The target is the iron-sulfur cluster insertion protein ErpA from Psychromonas ingrahamii.

Target sequence: MTSEVQVEVAMPIYFSDSAANKVKGLIAEEENPNMKLRVYVTGGGCSGFSYGFTFAETANEDDTKIENAGVTLLVDPMSLQYLVGGTVDYTNGLEGSRFFVNNPNATATCGCGSSFSM

Starting nanobody, numbered sequentially along the chain: EVQLVESGGGLVKPGGSLRLSCAASGFTLRYFVMAWFRQAPGKEREFVSAIDGEGSTLYADSVKGRFTISRDNAKNSLYLQMNSLRAEDTAVYYCARDASGYLDDDEDGYAYWGQGTLVTVSS

Co-folded model of the target and the binder:
């Protein structure tokens, strides 16, 4: 038997409606329909990790792509291993508006004190 | 239309300092990865420094500790502060904006380029 079992609907990472709508607004403001949001993991100051967000116009062949509301989220393979099961979200907080990651596998590190806030 | 215009190049003595500027138009600079590259005569273009939309930076080993990349969101401009300049820093310096959204030291990761500004370090 040569058929593989595939998980057809599993998403390695989720792209919330709030984040997608924010990016859609930025695409309109920049007049750039090719803009895609990239999320990535980088070293934090206190020996932890931080999530970073940057816009791209192209995807690499090995990127994971998540679509929501006509907007694309990109994640590179190295960063994906830290992000699996999480959600890229957007918030209007007291310190301003920002993209963030809600990662249930790292819930003990979500508050800051440790390392995911830069 | 995306445009990048470098300025601030000139002649400077070894050990001196110079600040390069890159004025961006057609896009909001802080949303993208921006970089400086340089090309000495007869050489391939080489990476100098990059900064991403969150402010994280990358430097070539040859300039680390001497050069500082920064940006000014209000002026939509990128800067390179170059200190302790050496003869080998002589080159045309280019501002670039990425396409892929990475802090990348490979010029193939960058889609938009300025015309360059010449820096000459000489006695």
């Amino acid at each position: 038997m040569t058929s593989e079992v595939q998980v057809e609907v599993a998403m390695p990472i989720y792209f919330s409606d709030s984040a997608a709508n924010k990016v859609k607004g930025l695409i309109a403001e920049e007049e750039n329909p090719n803009m895609k949001l990239r999320v990535y993991v980088t070293g934090g100051g206190c020996s932890g990790f931080s999530y970073g967000f940057t816009f791209a116009e192209t995807a690499n062949e090995d990127d994971t792509k998540i679509e929501n509301a006509g907007v694309t989220l990109l994640v590179d393979p190295m960063s994906l291993q830290y992000l699996v099961g999480g959600t890229v979200d957007y918030t209007n907080g007291l310190e301003g508006s920002r993209f963030f990651v809600n990662n249930p596998n790292a819930t003990a590190t979500c508050g800051c004190g440790s390392s995911f806030s830069m | 239309e995306v445009q990048l215009v470098e300025s601030g190049g000139g002649l400077v003595k070894p050990g001196g300092s110079l600040r390069l500027s890159c004025a961006a138009s057609g896009f909001t600079l802080r949303y993208f990865v921006m970089a400086w590259f340089r090309q000495a005569p007869g050489k391939e273009r080489e990476f100098v420094s990059a900064i991403d939309g969150e402010g994280s930076t990358l430097y070539a080993d040859s300039v680390k500790g001497r050069f500082t990349i920064s940006r000014d969101n209000a002026k939509n401009s990128l800067y390179l502060q170059m200190n302790s300049l050496r003869a080998e820093d002589t080159a045309v310096y280019y501002c670039a904006r990425d396409a892929s959204g990475y802090l990348d030291d490979d010029e193939d990761g960058y889609a938009y380029w300025g015309q360059g500004t010449l820096v000459t370090v000489s006695s």

All structures and outcomes here are computed predictions, not experimental measurements.

## Round 1: Leu103

Introducing L103Y into the binder leaves its predicted affinity about the same. Neither leucine nor tyrosine holds a lasting contact from this CDR3 position, so the ring appears to have nothing to engage. Two contacts elsewhere drop out at no evident cost, and the starting sequence remains the working design.

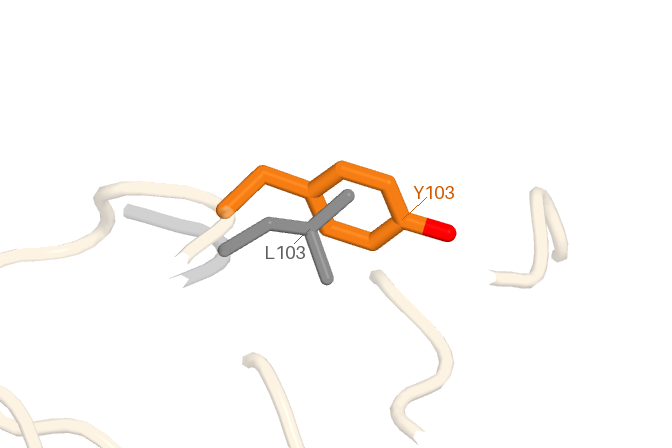
L103Y, with the old side chain in gray and the new in orange; target residues, blue in close-ups, are too distant to appear here. The close-ups each come from a single predicted structure, whose polar contacts are dashed; only those that persist from model to model count as bonds in the text.

## Round 2: Gly101

The G101V variant's modelled affinity is far lower than the working design's. Gly101 in CDR3 just brushes target Arg38, Thr54, Phe55 and Ala56, and with valine the binder cannot be placed reliably. The loop may need glycine's small size or backbone freedom, and Gly101 stays.

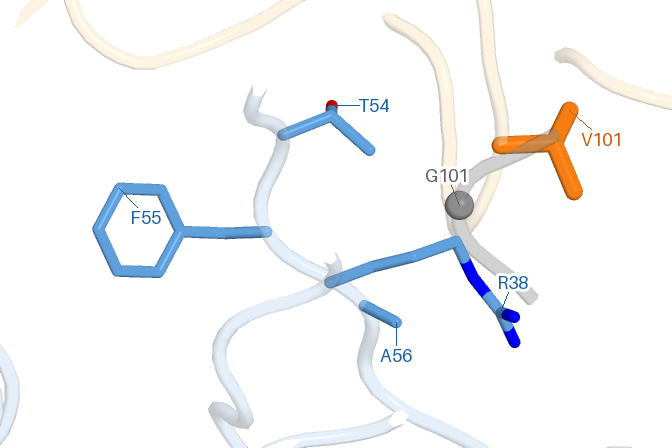
G101V beside target Arg38, Thr54, Phe55 and Ala56.

## Round 3: Tyr102

Introduced into this binder, Y102R is a predicted improvement for binding. The tyrosine hydrogen-bonds to target Arg38 and Asp63 and rests against Arg38 and Asp76, whereas arginine keeps only the packing with Arg38. These contacts do not explain the gain, though a positive charge may suit the nearby aspartates. Y102R enters the working design.

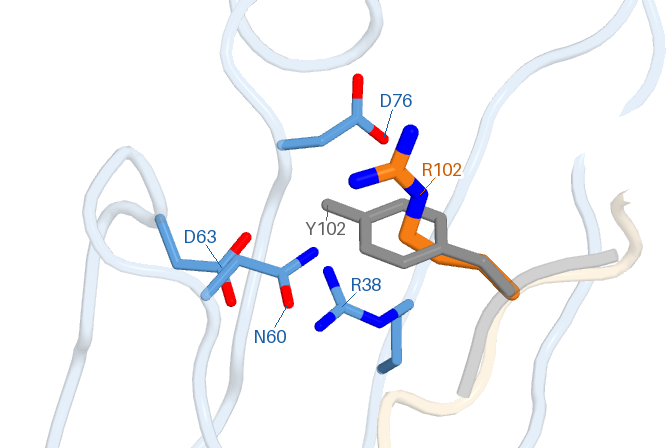
Y102R among target Arg38, Asn60, Asp63 and Asp76.

## Round 4: Glu54 and Ser100

Swapping in E54Q and S100D is expected to make a stronger binder. In CDR2, Gln54 keeps glutamate's contact with target Gly52 and its hydrogen bond to the Phe53 backbone, trades packing against Phe53 for Phe116, and adds a bond to the Ser115 backbone. In CDR3, Asp100 retains the backbone hydrogen bond to target Arg38 and now meets Asn60. Binder Tyr31 also reaches target Met118. Neither edit can be credited alone, and both carry forward.

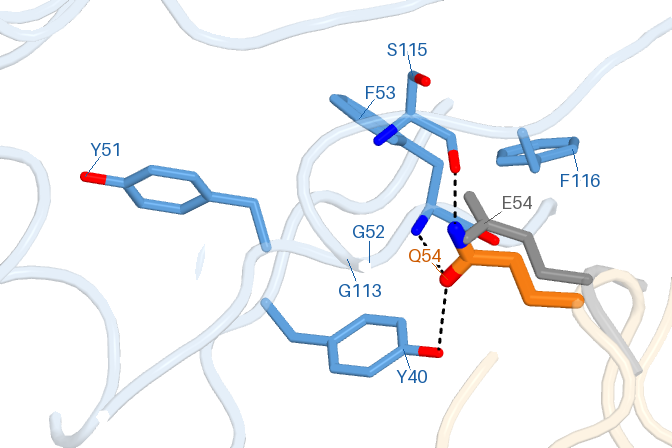
E54Q with target residues including Gly52, Phe53, Ser115 and Phe116.

## Round 5: Phe27 and Arg97

After F27D and R97Y, predicted binding is greatly reduced, and no dependable bound arrangement emerges. In the working design, Phe27 only grazes target Glu30, while Arg97 forms a salt bridge with target Glu57. Losing that charge pair is a plausible cause, but aspartate at 27 could also unsettle CDR1. Neither edit is kept.

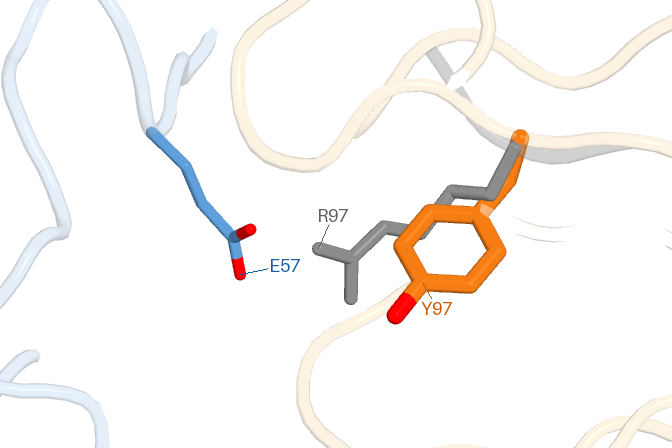
R97Y near target Glu57, with the variant laid onto the earlier design's pose.

## Round 6: Phe27 and Tyr31

F27L with Y31N gives a far worse binder in the prediction. Tyr31 lies against target Leu26, Glu30, Phe55 and Met118. Asparagine keeps the backbone pairing and packing with Phe55 and gains a backbone hydrogen bond to target Thr54, but loses the rest, while Leu27 has no lasting contact. A new salt bridge from binder Arg30 to target Glu30 does not compensate. The missing ring at 31 probably matters, though the edits are not separated. Both are dropped.

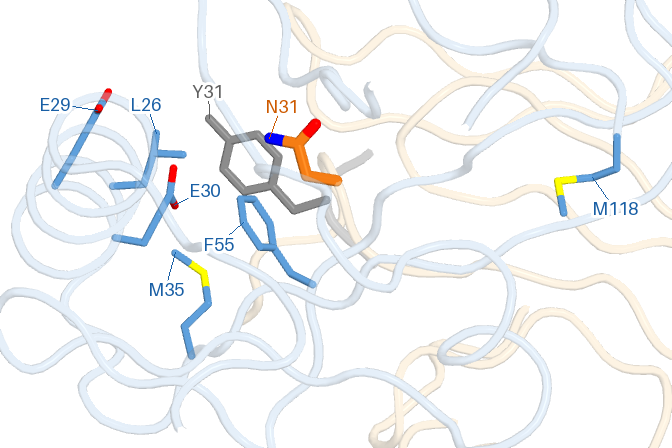
Y31N facing target Leu26, Glu29, Glu30, Met35, Phe55 and Met118.

## Round 7: Phe27 and Thr28

Introducing F27N and T28K lowers the computed affinity. Thr28 hydrogen-bonds to target Glu30 through both backbone and side chain. Lysine instead leans on Glu30 and forms a salt bridge with target Glu29, while position 27 stays marginal. Contacts with target Ser115, Phe116 and Met118 also disappear. A flexible charge pair may be a poor substitute for threonine's short bonds, although Asn27 could contribute. The working design is unchanged.

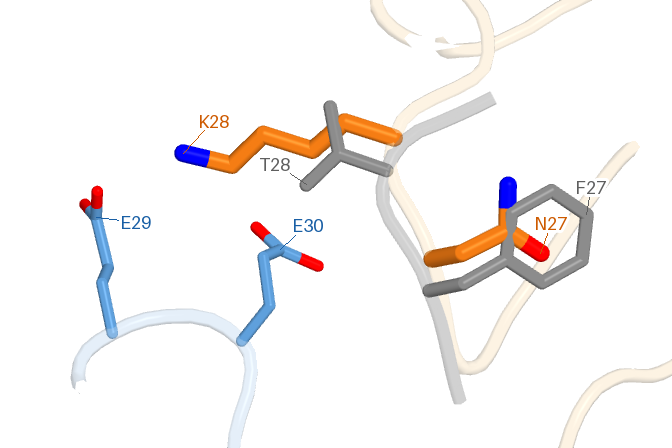
T28K and F27N beside target Glu29 and Glu30.

## Round 8: Arg97

Compared with the working design, the R97T variant has far lower predicted affinity. Threonine is short and uncharged, so it cannot reproduce the salt bridge to target Glu57, and the variant finds no convincing position on the target. This single edit suggests that arginine's reach and charge anchor CDR3. Arg97 is retained.

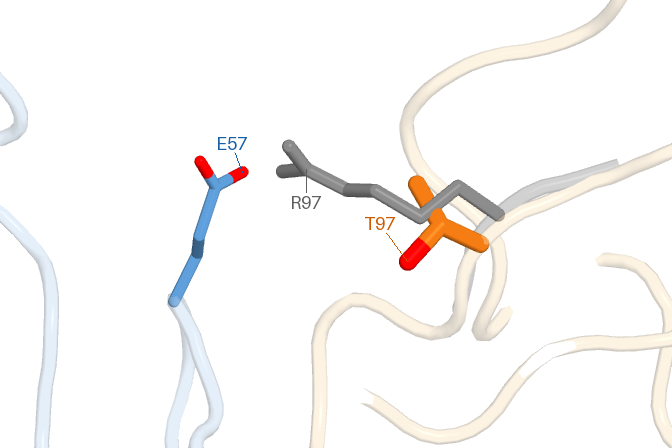
R97T opposite target Glu57.

## Round 9: Thr28

In this binder, T28Y is a large setback for modelled binding. Tyrosine lies against target Glu29 and Glu30 and keeps the backbone bond to Glu30, but threonine's side-chain bond is gone. Binder Gln54 also loses its bonds to the target backbone, and Tyr31 leaves target Met118. This acidic helix seems to suit a small hydroxyl side chain better than a bulky one, so Thr28 stays.

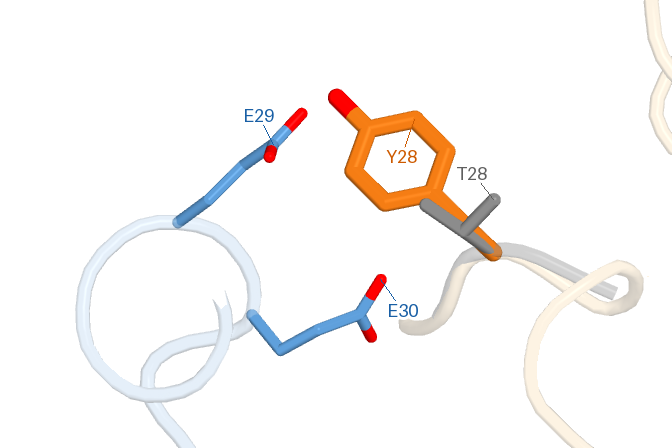
T28Y against target Glu29 and Glu30.

## Round 10: Gln54 and Asp100

Swapping in Q54R and D100N is predicted to leave a weaker binder. Arg54 still touches target Gly52, but exchanges glutamine's contacts with Phe53, Ser115 and Phe116 for packing and a backbone-directed hydrogen bond at Tyr51. Asn100 holds target Arg38 but loses Asn60, and binder Ala99 gives up a bond to target Thr58. Either loop could account for the decline, and neither edit carries forward.

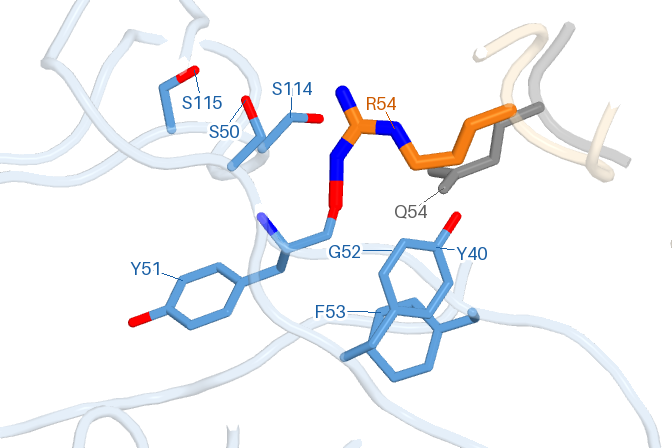
Q54R with target residues including Tyr51, Gly52, Phe53 and Ser115.

## Round 11: Tyr31 and Gly101

After Y31R and G101E, computed binding falls sharply. The complex is too uncertain for new contacts to be assigned. One edit removes the ring lying against target Leu26 and Phe55, and the other puts a long acidic side chain where glycine skims the target strands. Either could be disruptive, and both are discarded.

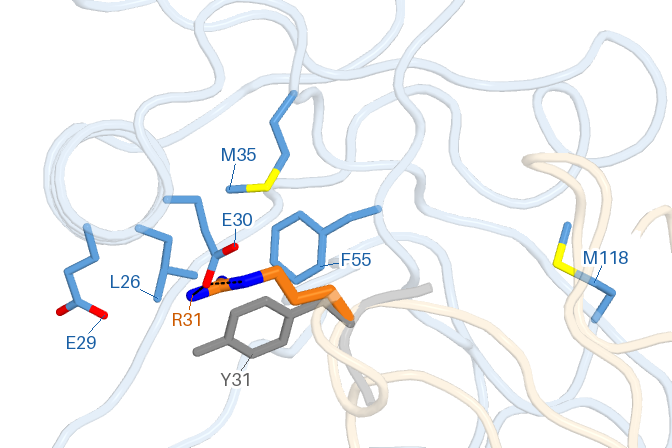
Y31R with target residues including Leu26, Glu30, Phe55 and Met118.

## Round 12: Phe32

F32L makes a much worse binder, as modelled. Phe32 sits against target Met35 and Phe55, whereas leucine only skims Thr54 and Phe55. Binder Thr28, Tyr31 and Gln54 lose contacts too. Hydrophobicity alone appears insufficient, and the patch probably needs the ring's reach and flat face. Phe32 stays.

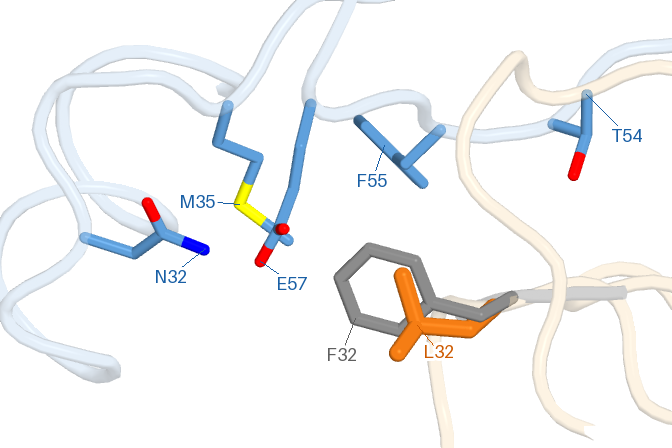
F32L near target Asn32, Met35, Thr54, Phe55 and Glu57.

## Round 13: Gly53 and Ala99

Introducing G53P and A99S raises predicted affinity. Pro53 rests on target Thr54, where glycine has no lasting contact, and may also stiffen CDR2. Ser99 preserves alanine's backbone hydrogen bonds to target Glu57 and Thr58 while bringing a hydroxyl to that polar loop. The gain belongs to the pair and comes despite binder Gln54 losing its bond to target Ser115. Both edits join the working design.

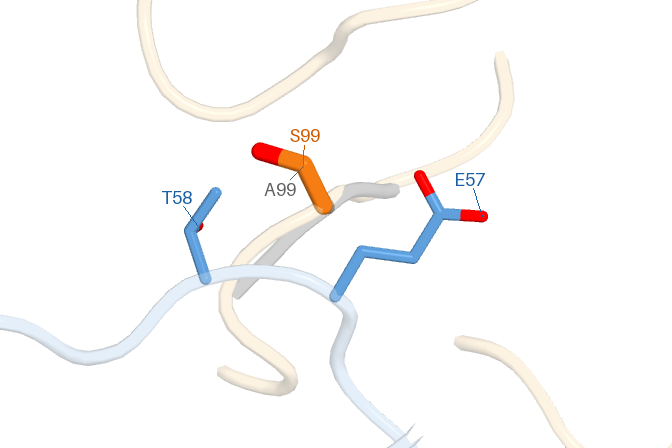
A99S alongside target Glu57 and Thr58.

## Round 14: Pro53

The P53F variant's computed affinity is lower than the working design's. The new ring extends beyond target Thr54 to the target's Phe53, Phe55 and Phe99, but neighbouring binder Gln54 loses its hold on target Tyr40, Gly52 and Phe53. The extra packing may come at the price of a displaced or looser CDR2. Proline is kept.

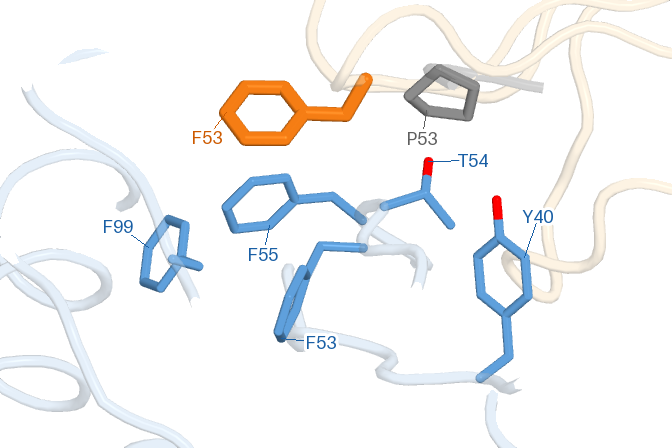
P53F among target Tyr40, Phe53, Thr54, Phe55 and Phe99.

## Round 15: Tyr31 and Ser99

Introduced together, Y31V and S99Y are a major setback for predicted binding. Val31 retains its contacts with target Phe55 but no longer reaches Leu26, Glu30 or Met118. Tyr99 lies against target Glu57 and Thr58 yet loses the backbone bonds to Thr58. Binder Phe32 and Asp100 also shed contacts. Too little bulk at 31, too much at 99, or both could be responsible. Neither edit is adopted.

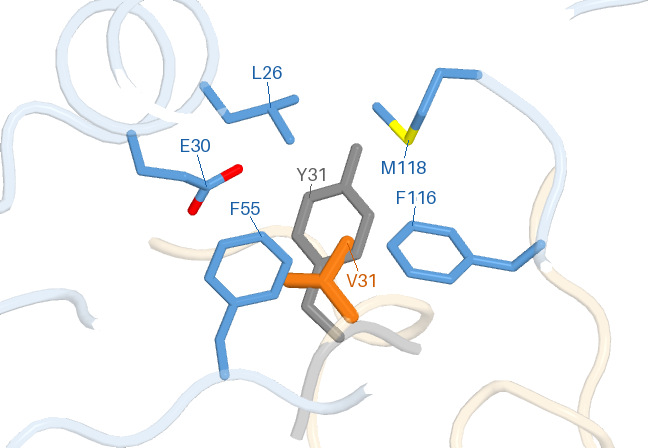
Y31V facing target Leu26, Glu30, Phe55, Phe116 and Met118.

## Round 16: Tyr31 and Arg97

Swapping in Y31W and R97Y is expected to weaken binding. Tryptophan reproduces tyrosine's contacts except with target Met118. Tyr97 touches and hydrogen-bonds to target Glu57 in place of the salt bridge, while links to target Tyr40 and Asn60 are lost elsewhere. A neutral bond may only partly replace the charge pair, though tryptophan's share is unknown. The working design stands.

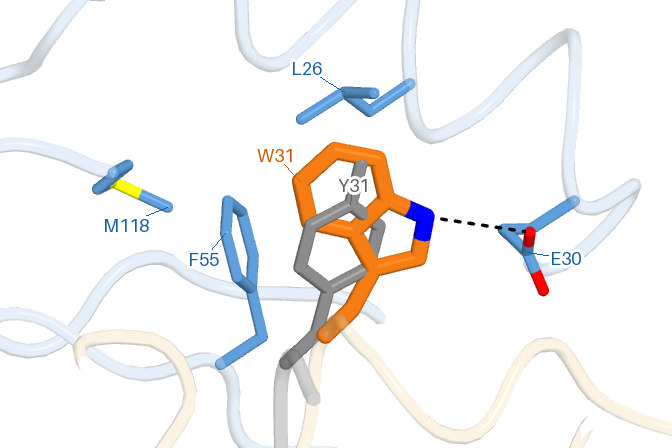
Y31W against target Leu26, Glu30, Phe55 and Met118.

## Round 17: Asp98

After D98S, modelled binding improves. Asp98 only grazes target Phe55 and serine makes no persistent contact, so the contacts leave the gain unexplained. Removing a negative charge may help against an acidic target, or may alter how CDR3 sits. D98S is carried forward.

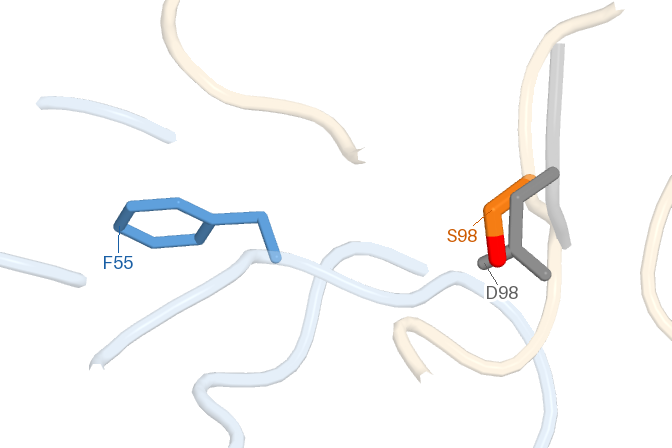
D98S near target Phe55.

## Round 18: Gly101 and Arg102

G101K with R102L yields a far worse predicted binder. Lys101 merely brushes target Thr54, and Leu102 lies against target Arg38 and Tyr40 where arginine meets Arg38 and Asn60. Binder Val33 leaves target Thr54, and binder Ser99 loses its backbone bonds to target Thr58. Distortion of CDR3 would fit the other replacements of Gly101, though leucine may contribute. Both edits are dropped.

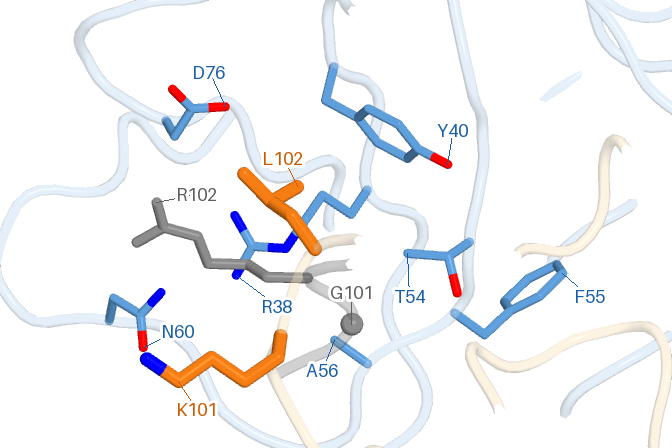
R102L and G101K with target residues including Arg38, Tyr40, Thr54 and Asn60.

## The resulting design

The best design overall carries G53P, E54Q, D98S, A99S, S100D and Y102R. It is predicted to bind far better than the starting nanobody, and its interface is modelled with confidence.

Final sequence: EVQLVESGGGLVKPGGSLRLSCAASGFTLRYFVMAWFRQAPGKEREFVSAIDPQGSTLYADSVKGRFTISRDNAKNSLYLQMNSLRAEDTAVYYCARSSDGRLDDDEDGYAYWGQGTLVTVSS

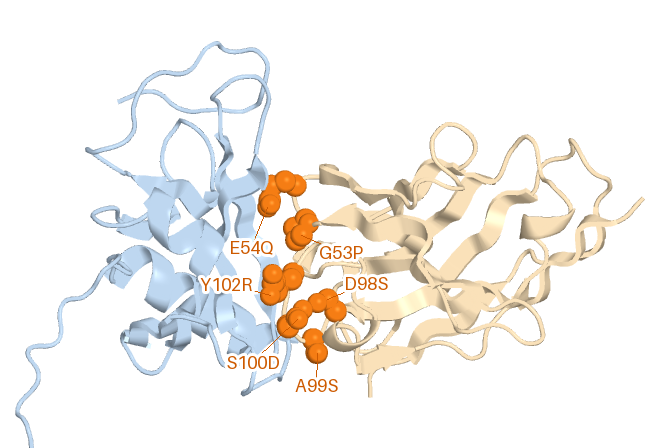
The whole final complex, with the target pale blue, the binder pale orange and the side chains that differ from the start as orange spheres.

## What ErpA wants from a binder

In CDR1, the predictions favor a small hydrogen-bonding threonine at 28 for target Glu30, and aromatic rings at 31 and 32 to cover target Leu26, Met35 and Phe55. Single edits support Thr28 and Phe32, while the case for Tyr31 rests on paired ones.

Binder Val33 and Pro53 supply compact packing against target Thr54. Binder Asp52 hydrogen-bonds to target Tyr40, and the neutral Gln54 bonds to the backbone of target Phe53. Val33 and Asp52 are untested.

In CDR3, the predictions favor a long, positive Arg97 for target Glu57, which binder Tyr112 also engages. A small residue at 99 pairs its backbone with target Glu57 and Thr58, and in the final design serine adds a side-chain bond to Thr58. Glycine is preferred at 101, flanked by Asp100 and Arg102 on target Arg38, and serine is preferred to aspartate at 98.

The predictions disfavor bulk at 28 or 53, a smaller side chain at 32, and replacement of Arg97 or Gly101. Paired edits also counsel caution about replacing Phe27, removing the ring at 31, or placing arginine at 54 or tyrosine at 99. Overall, they favor changes that preserve the existing aromatic packing and backbone hydrogen bonds over larger side chains that add contacts at their expense.